# Fitting a Minibinder to the Helices of an Archaeal Tail Terminator

How does a small protein grip a surface where oily side chains lie among charged and polar ones? Covering nonpolar groups is generally favourable, but a polar group stripped of water needs a new partner. The largely helical site on our target, an archaeal tail terminator, poses just this problem.

The target sequence: MEKEPIIIVQELLRSNLYDYNTSRTSSWIYPDFPKVNLGNESYPRVSVTDYDEPAKKMSVGTSNEMQSVNIDINVWIKSGLIYERDDEQFEGAKLRDAIAREIVDVLRTMQDVMAVSGLHNYERIGMKSINSEVPEGILRKQITVRFQRPVIRA

The starting minibinder, 73 residues long: MARRYFKFLRQLVKELLEFIERNPNLNRSSFERFTKRFFERHRSDVGISESEESEIIDRLWRILVFVYGLSDS

All structures and changes in binding here come from computation, not measurement.

Binder helix 1 lies along the target from D105 to V116, while helix 3 spans target residues from K3 to N16 and also meets M110, V113 and V116. Each round mutates the parent sequence, the best design so far.

## Helix 3 and its neighbours on helix 1

Problem 1. Predict the consequence of R10K/L60V/F66T for target engagement.

Solution. Engagement is predicted to be far weaker, with no reliable placement of the binder. In the parent sequence, R10 lies against target T109 and Q111, L60 against M110, and F66 across K3, I7, I8 and E11. Shrinking the latter two side chains plausibly costs nonpolar contact, though no mutation is tested alone. The parent sequence stays.

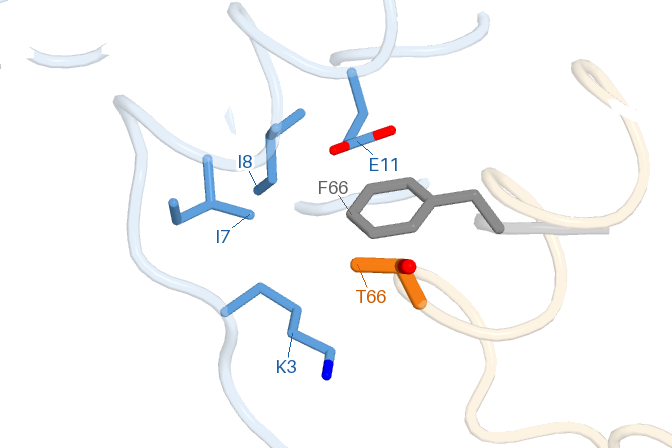
F66T beside target K3, I7, I8 and E11, with the old side chain gray, the new one orange and target residues blue. In every panel, a dashed line is a polar contact in that particular model; the text counts only contacts that most of the models share.

Problem 2. After R59T/R62S/I63M, does predicted binding go down?

Solution. Yes, it is predicted to fall sharply, so the set is dropped. Binder R59 rests on target S15 and N16, R62 grazes S15, and I63 meets E11 and L12. The variant has no dependable bound structure to show which contact matters.

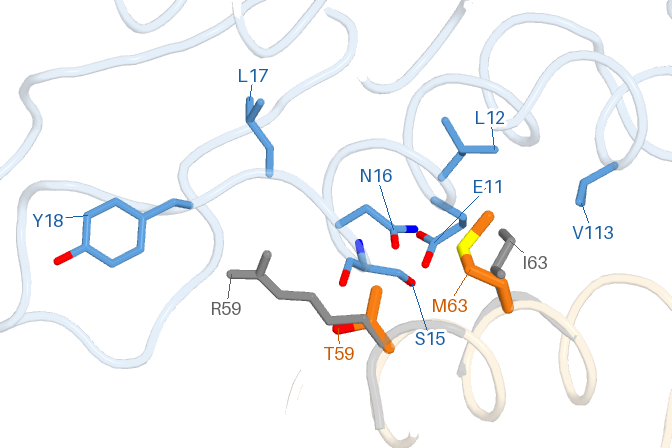
I63M and R59T, overlaid on the earlier pose, near target E11, L12, S15 and N16.

Problem 3. Claim: R59N gives a better predicted binder than the parent sequence. Agree or disagree?

Solution. Disagree; it is computed to bind far worse and is discarded. This mutation alone leaves the binding mode uncertain. Asparagine is short and neutral, so position 59 may need length, positive charge or both beside target S15 and N16.

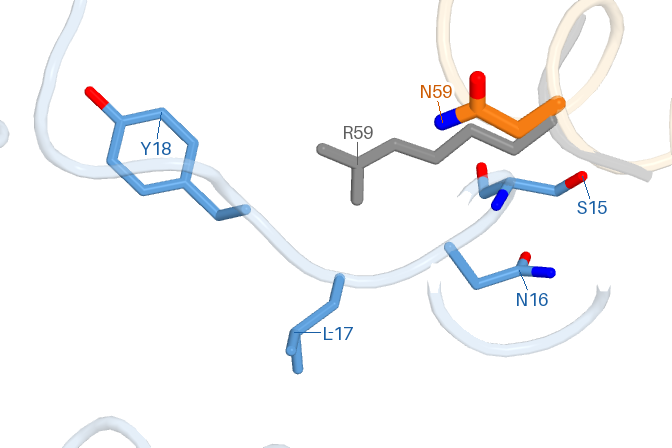
R59N, overlaid on the earlier pose, near target S15, N16, L17 and Y18.

Problem 4. Comment on whether F6R/L9G/R62K favours or disfavours modelled binding.

Solution. It strongly disfavours modelled binding, and we keep the parent sequence. Binder F6 lies on target D105, while L9 and R62 only brush T109 and S15. Glycine could destabilize helix 1, and arginine adds charge near target R108, but without a settled pose these are guesses.

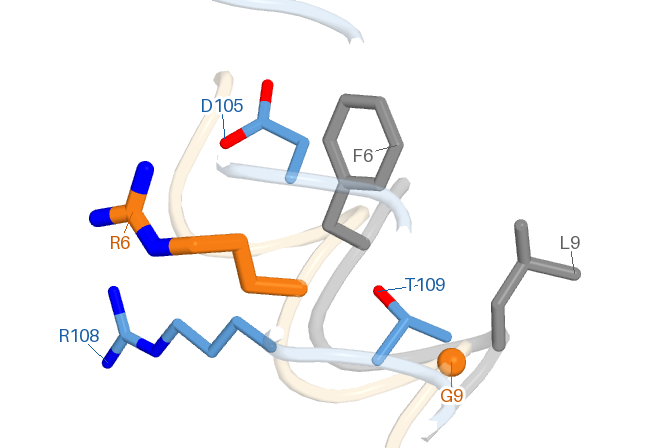
F6R and L9G, overlaid on the earlier pose, near target D105, R108 and T109.

Problem 5. True or false: relative to the parent sequence, L9F/L17D/R59E is expected to favour binding.

Solution. False; expected binding is far worse, no convincing complex emerges, and the set is rejected. Binder L17 contacts target D112 and V116, so aspartate would face a like charge and an oily side chain. R59E also reverses the charge at a sensitive position, and L9F adds bulk near target T109. Any of these could contribute.

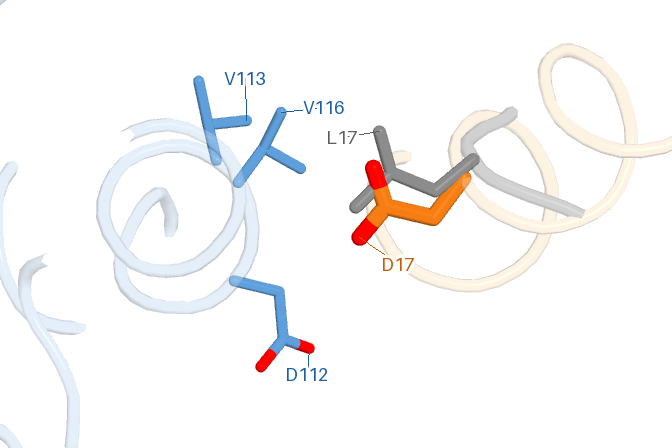
L17D, overlaid on the earlier pose, near target D112, V113 and V116.

Problem 6. Predict what R62K alone does to target engagement.

Solution. Predicted engagement is about unchanged, so R62 stays. Either basic side chain just skims target S15, while binder L9 settles onto T109. This suggests that the loss in round 4 owes more to F6R, L9G or both.

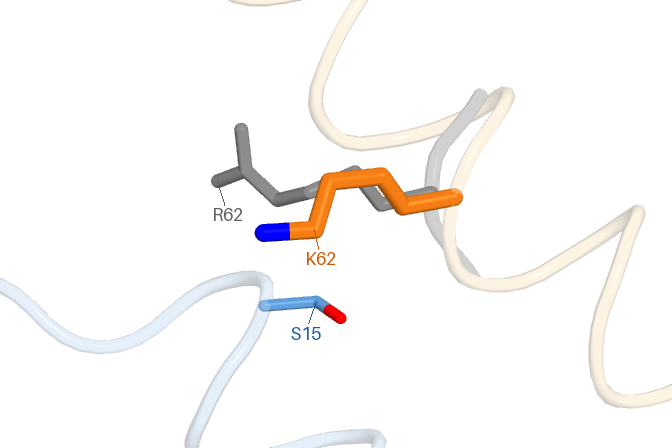
R62K beside target S15.

## Around target N16, T109 and V113

Problem 7. Does predicted binding drop after G47R/I63T/Y68V?

Solution. No, it is predicted to rise, and all three mutations enter the parent sequence. Binder I63 leans on target E11 and L12, whereas T63 hydrogen bonds to N16, a natural partner for a hydroxyl. V68 keeps the contact with target V116, and loop residue 47 has no lasting contact either way.

Elsewhere, binder F6 shifts from target D105 to R108, F66 leaves I8, and V67 trades contact with V116 for a backbone hydrogen bond to S117. The T63 bond is an attractive explanation, but the credit cannot be divided.

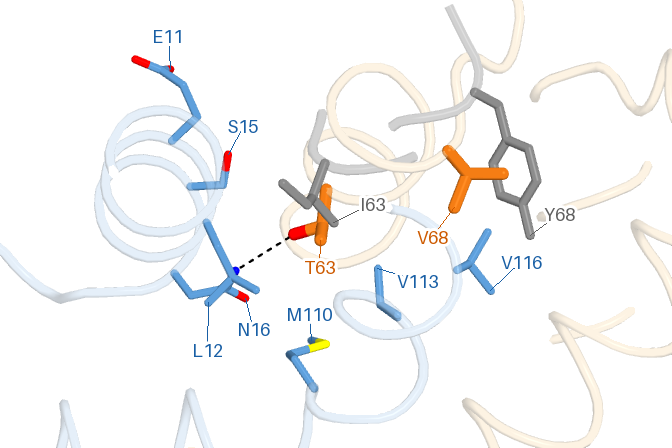
I63T and Y68V among target E11, L12, N16 and V116.

Problem 8. Claim: F6I/L17F/T63K improves computed binding over the new parent sequence. Agree or disagree?

Solution. Disagree; computed binding is far worse, with no trustworthy pose, and nothing carries forward. Lysine is probably too long to reproduce the bond from binder T63 to target N16. The other mutations reshape side chains lying on target R108 and T109, and on D112, V113 and V116, so they may share the blame.

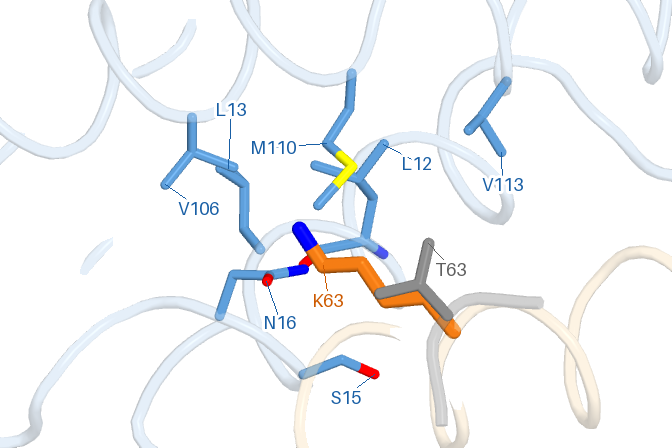
T63K, overlaid on the earlier pose, near target L12, N16, M110 and V113.

Problem 9. Does V13I favour or disfavour predicted binding?

Solution. It favours predicted binding and is kept. Binder V13 hardly reaches the target, but I13 sits against T109 and M110. The extra carbon apparently fills a gap, outweighing the loss of binder L17's contact with target V113 and V67's bond to S117.

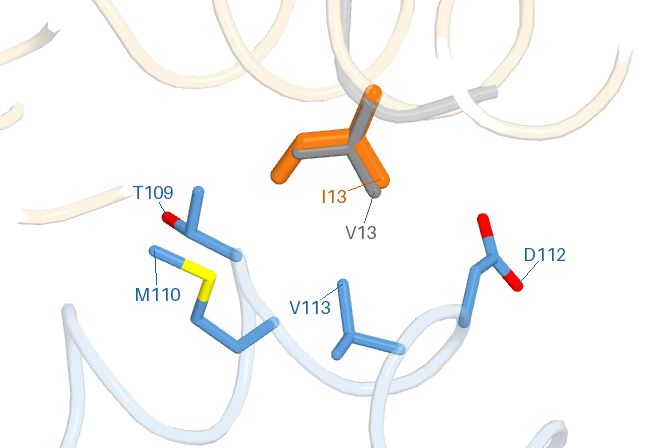
V13I facing target T109, M110, D112 and V113.

Problem 10. True or false: L9Q/F66N/V67T is predicted to strengthen binding.

Solution. False; predicted binding weakens, so the parent sequence stands. Binder Q9 and T67 still touch target T109 and V113. N66 gains a hydrogen bond to target S15 but gives up F66's packing with K3 and E11 and its backbone bond to K3. The new bond seemingly cannot repay making all three side chains polar.

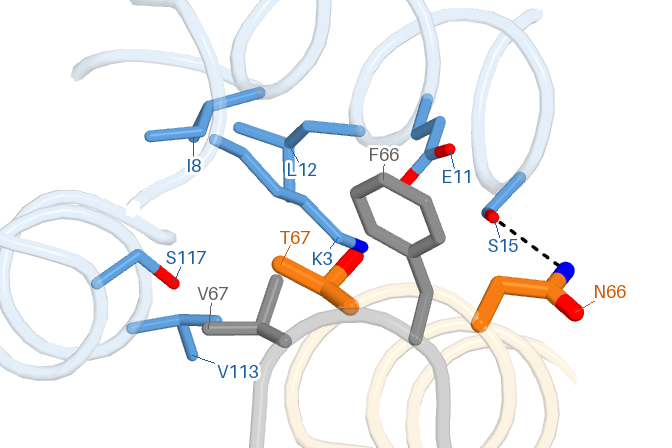
F66N and V67T near target K3, E11, S15 and V113.

## The edges of the interface

Problem 11. Predict the effect of F6M/R59K/R62K on target engagement.

Solution. Stronger engagement is predicted, and the set is adopted. Binder K59 keeps the contact with target N16 and adds a hydrogen bond to its backbone. K62 stays on target S15 but lacks the bond to its backbone that R62 makes in the current parent sequence. Residue 6 moves from target R108 and T109 to D105 and R108, and binder R3 gains a salt bridge with D105. No mutation is isolated, although lysine fits our inference that position 59 prefers a long, positive side chain.

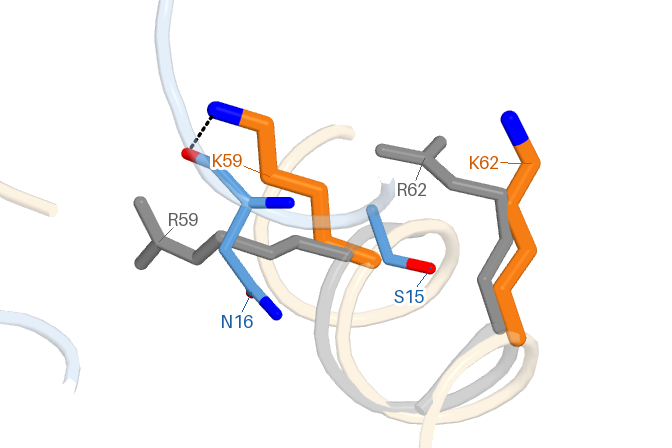
R59K and R62K beside target S15 and N16.

Problem 12. With Y5M/V68F/S71K, does modelled binding go down?

Solution. No, modelled binding goes up, and all three are retained. Binder V68 now only grazes target V116, whereas the larger F68 rests against it. Residues 5 and 71 make no persistent contact before or after, so any effect from them is presumably indirect. Binder M1 also moves from target E102 and T109 to D105, F66 regains I8, and R3 leaves the like charge of R101. The gain may have several sources.

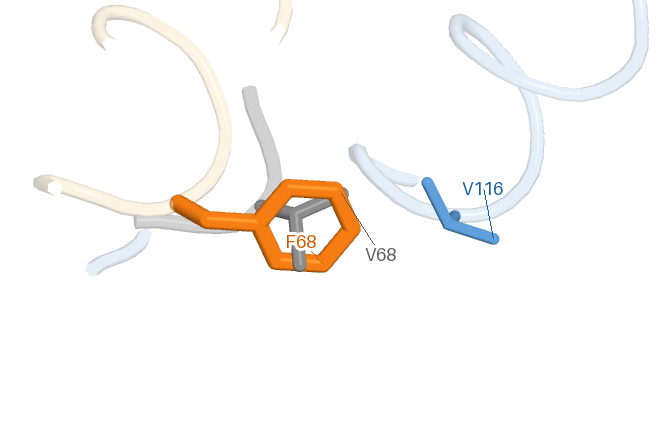
V68F beside target V116.

Problem 13. Claim: M6L/K14R/D58R makes a better predicted binder. Agree or disagree?

Solution. Agree; it is predicted to bind better and becomes the parent sequence. Binder K14 has no steady partner, but R14 forms a salt bridge with target D112, perhaps through arginine's longer reach and good fit to a carboxylate. L6 lies on target R108 and T109 rather than D105 and R108, while residue 58 still makes no stable contact. The bridge is a plausible cause, though untested alone.

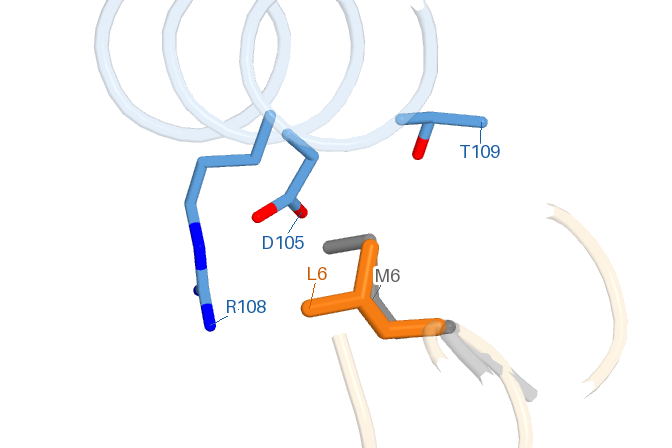
M6L near target D105, R108 and T109.

## Helix 3 against target S15 and V113

Problem 14. Comment on whether R10N/T63S/V67Y helps or hinders computed binding.

Solution. It greatly hinders computed binding, leaves the pose unresolved, and is set aside. Binder R10 by now forms a salt bridge with target D112, which neutral asparagine cannot. Serine keeps a hydroxyl for target N16 but loses a methyl group, and tyrosine puts a large ring where V67 meets target V113. Lost charge pairing and crowding are both candidates.

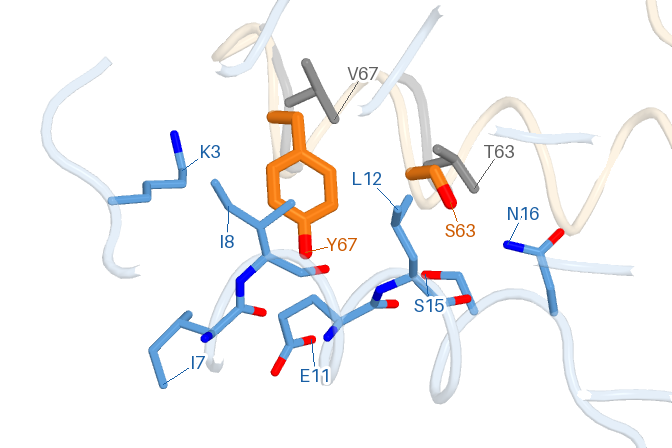
V67Y and T63S, overlaid on the earlier pose, near target I8, L12, S15 and N16.

Problem 15. True or false: M1F/F66Y/V67R is expected to favour binding.

Solution. False; far weaker binding is expected, with no credible placement, so the parent sequence holds. Binder M1 contacts target D105, F66 covers K3, I7, I8 and E11, and V67 touches V113. Burying arginine's charge at 67 could be costly, as could a hydroxyl at 66, but the effects are entangled.

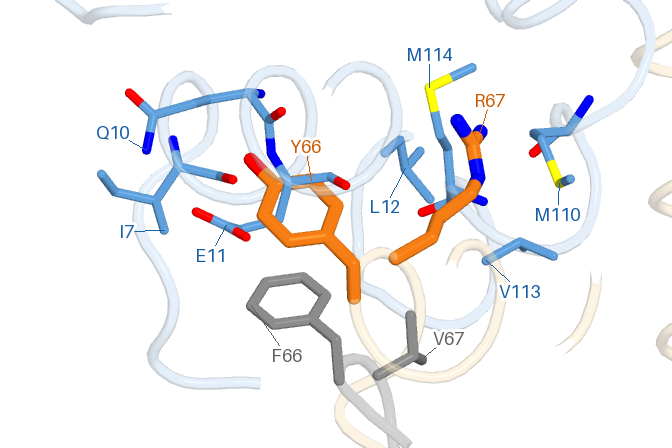
F66Y and V67R, overlaid on the earlier pose, near target I7, E11, L12 and V113.

Problem 16. Predict the consequence of V67W for target engagement.

Solution. Predicted engagement is far weaker, and valine stays. This time position 67 alone is enough to unsettle the complex. The space beside target V113 probably cannot hold a bulky side chain, even a hydrophobic one, which also fits the tyrosine and arginine variants.

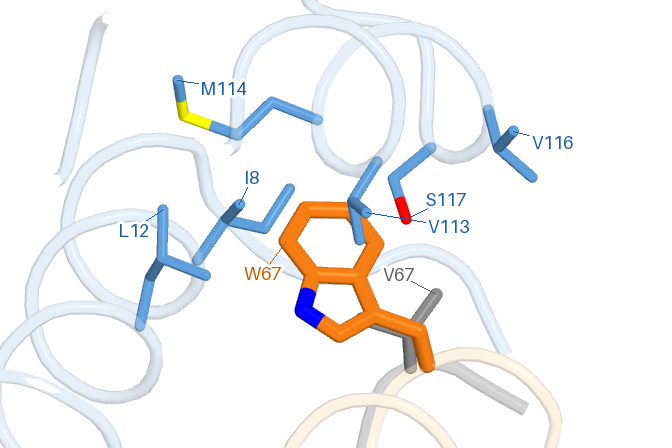
V67W among target I8, L12, V113, M114, V116 and S117.

Problem 17. After K62R, does predicted binding fall?

Solution. No, it is predicted to stay about level, so K62 remains. Arginine keeps the contact with target S15 and adds a hydrogen bond to the backbone of target R14, yet brings no clear benefit. As in round 6, the two basic residues appear interchangeable here.

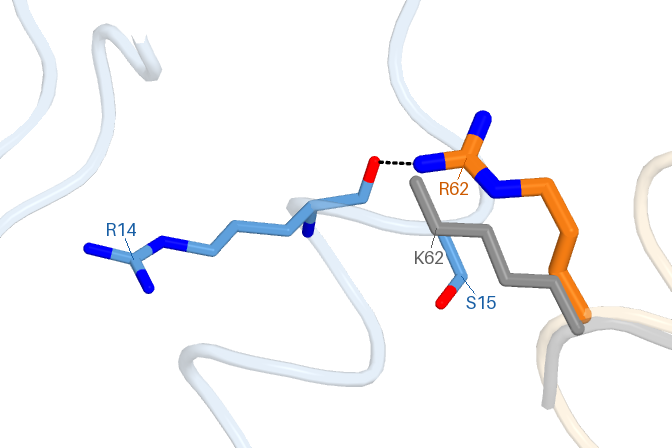
K62R beside target R14 and S15.

## What this target wants

The best design comes from round 13 and is predicted to bind far better than the start, with a confidently modelled interface. It carries Y5M/F6L/V13I/K14R/G47R/D58R/R59K/R62K/I63T/Y68F/S71K.

Its sequence: MARRMLKFLRQLIRELLEFIERNPNLNRSSFERFTKRFFERHRSDVRISESEESEIIRKLWKTLVFVFGLKDS

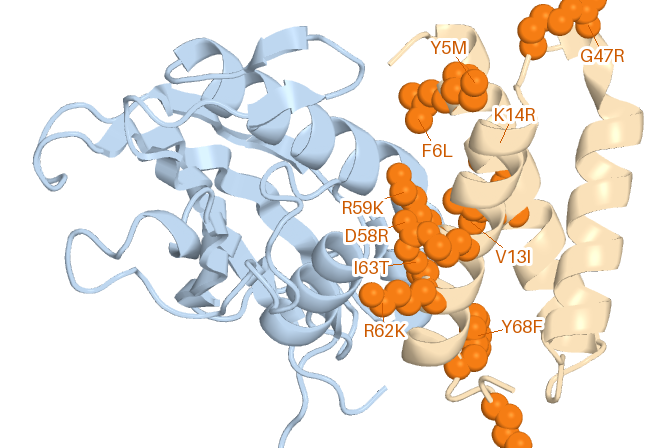
The final complex, with the target pale blue, the binder pale orange and side chains that differ from the start as orange spheres.

On binder helix 1, the predictions favour an aliphatic ridge of L6, L9, I13 and L17 along target R108, T109, M110 and V116, with arginines at 10 and 14 pairing with D112. Of these, only isoleucine at 13 is supported by a single mutation.

On helix 3, they favour a long, positive side chain at 59 and threonine at 63 for target N16, leucine at 60 on M110, phenylalanine at 66 over I7 and I8, and compact valine at 67 against V113. Position 62 accepts lysine or arginine.

The predictions argue most directly against asparagine at 59 and bulk at 67. Combined mutations also caution against glycine at 9, an acid at 17, lysine at 63 and polar replacements for F66.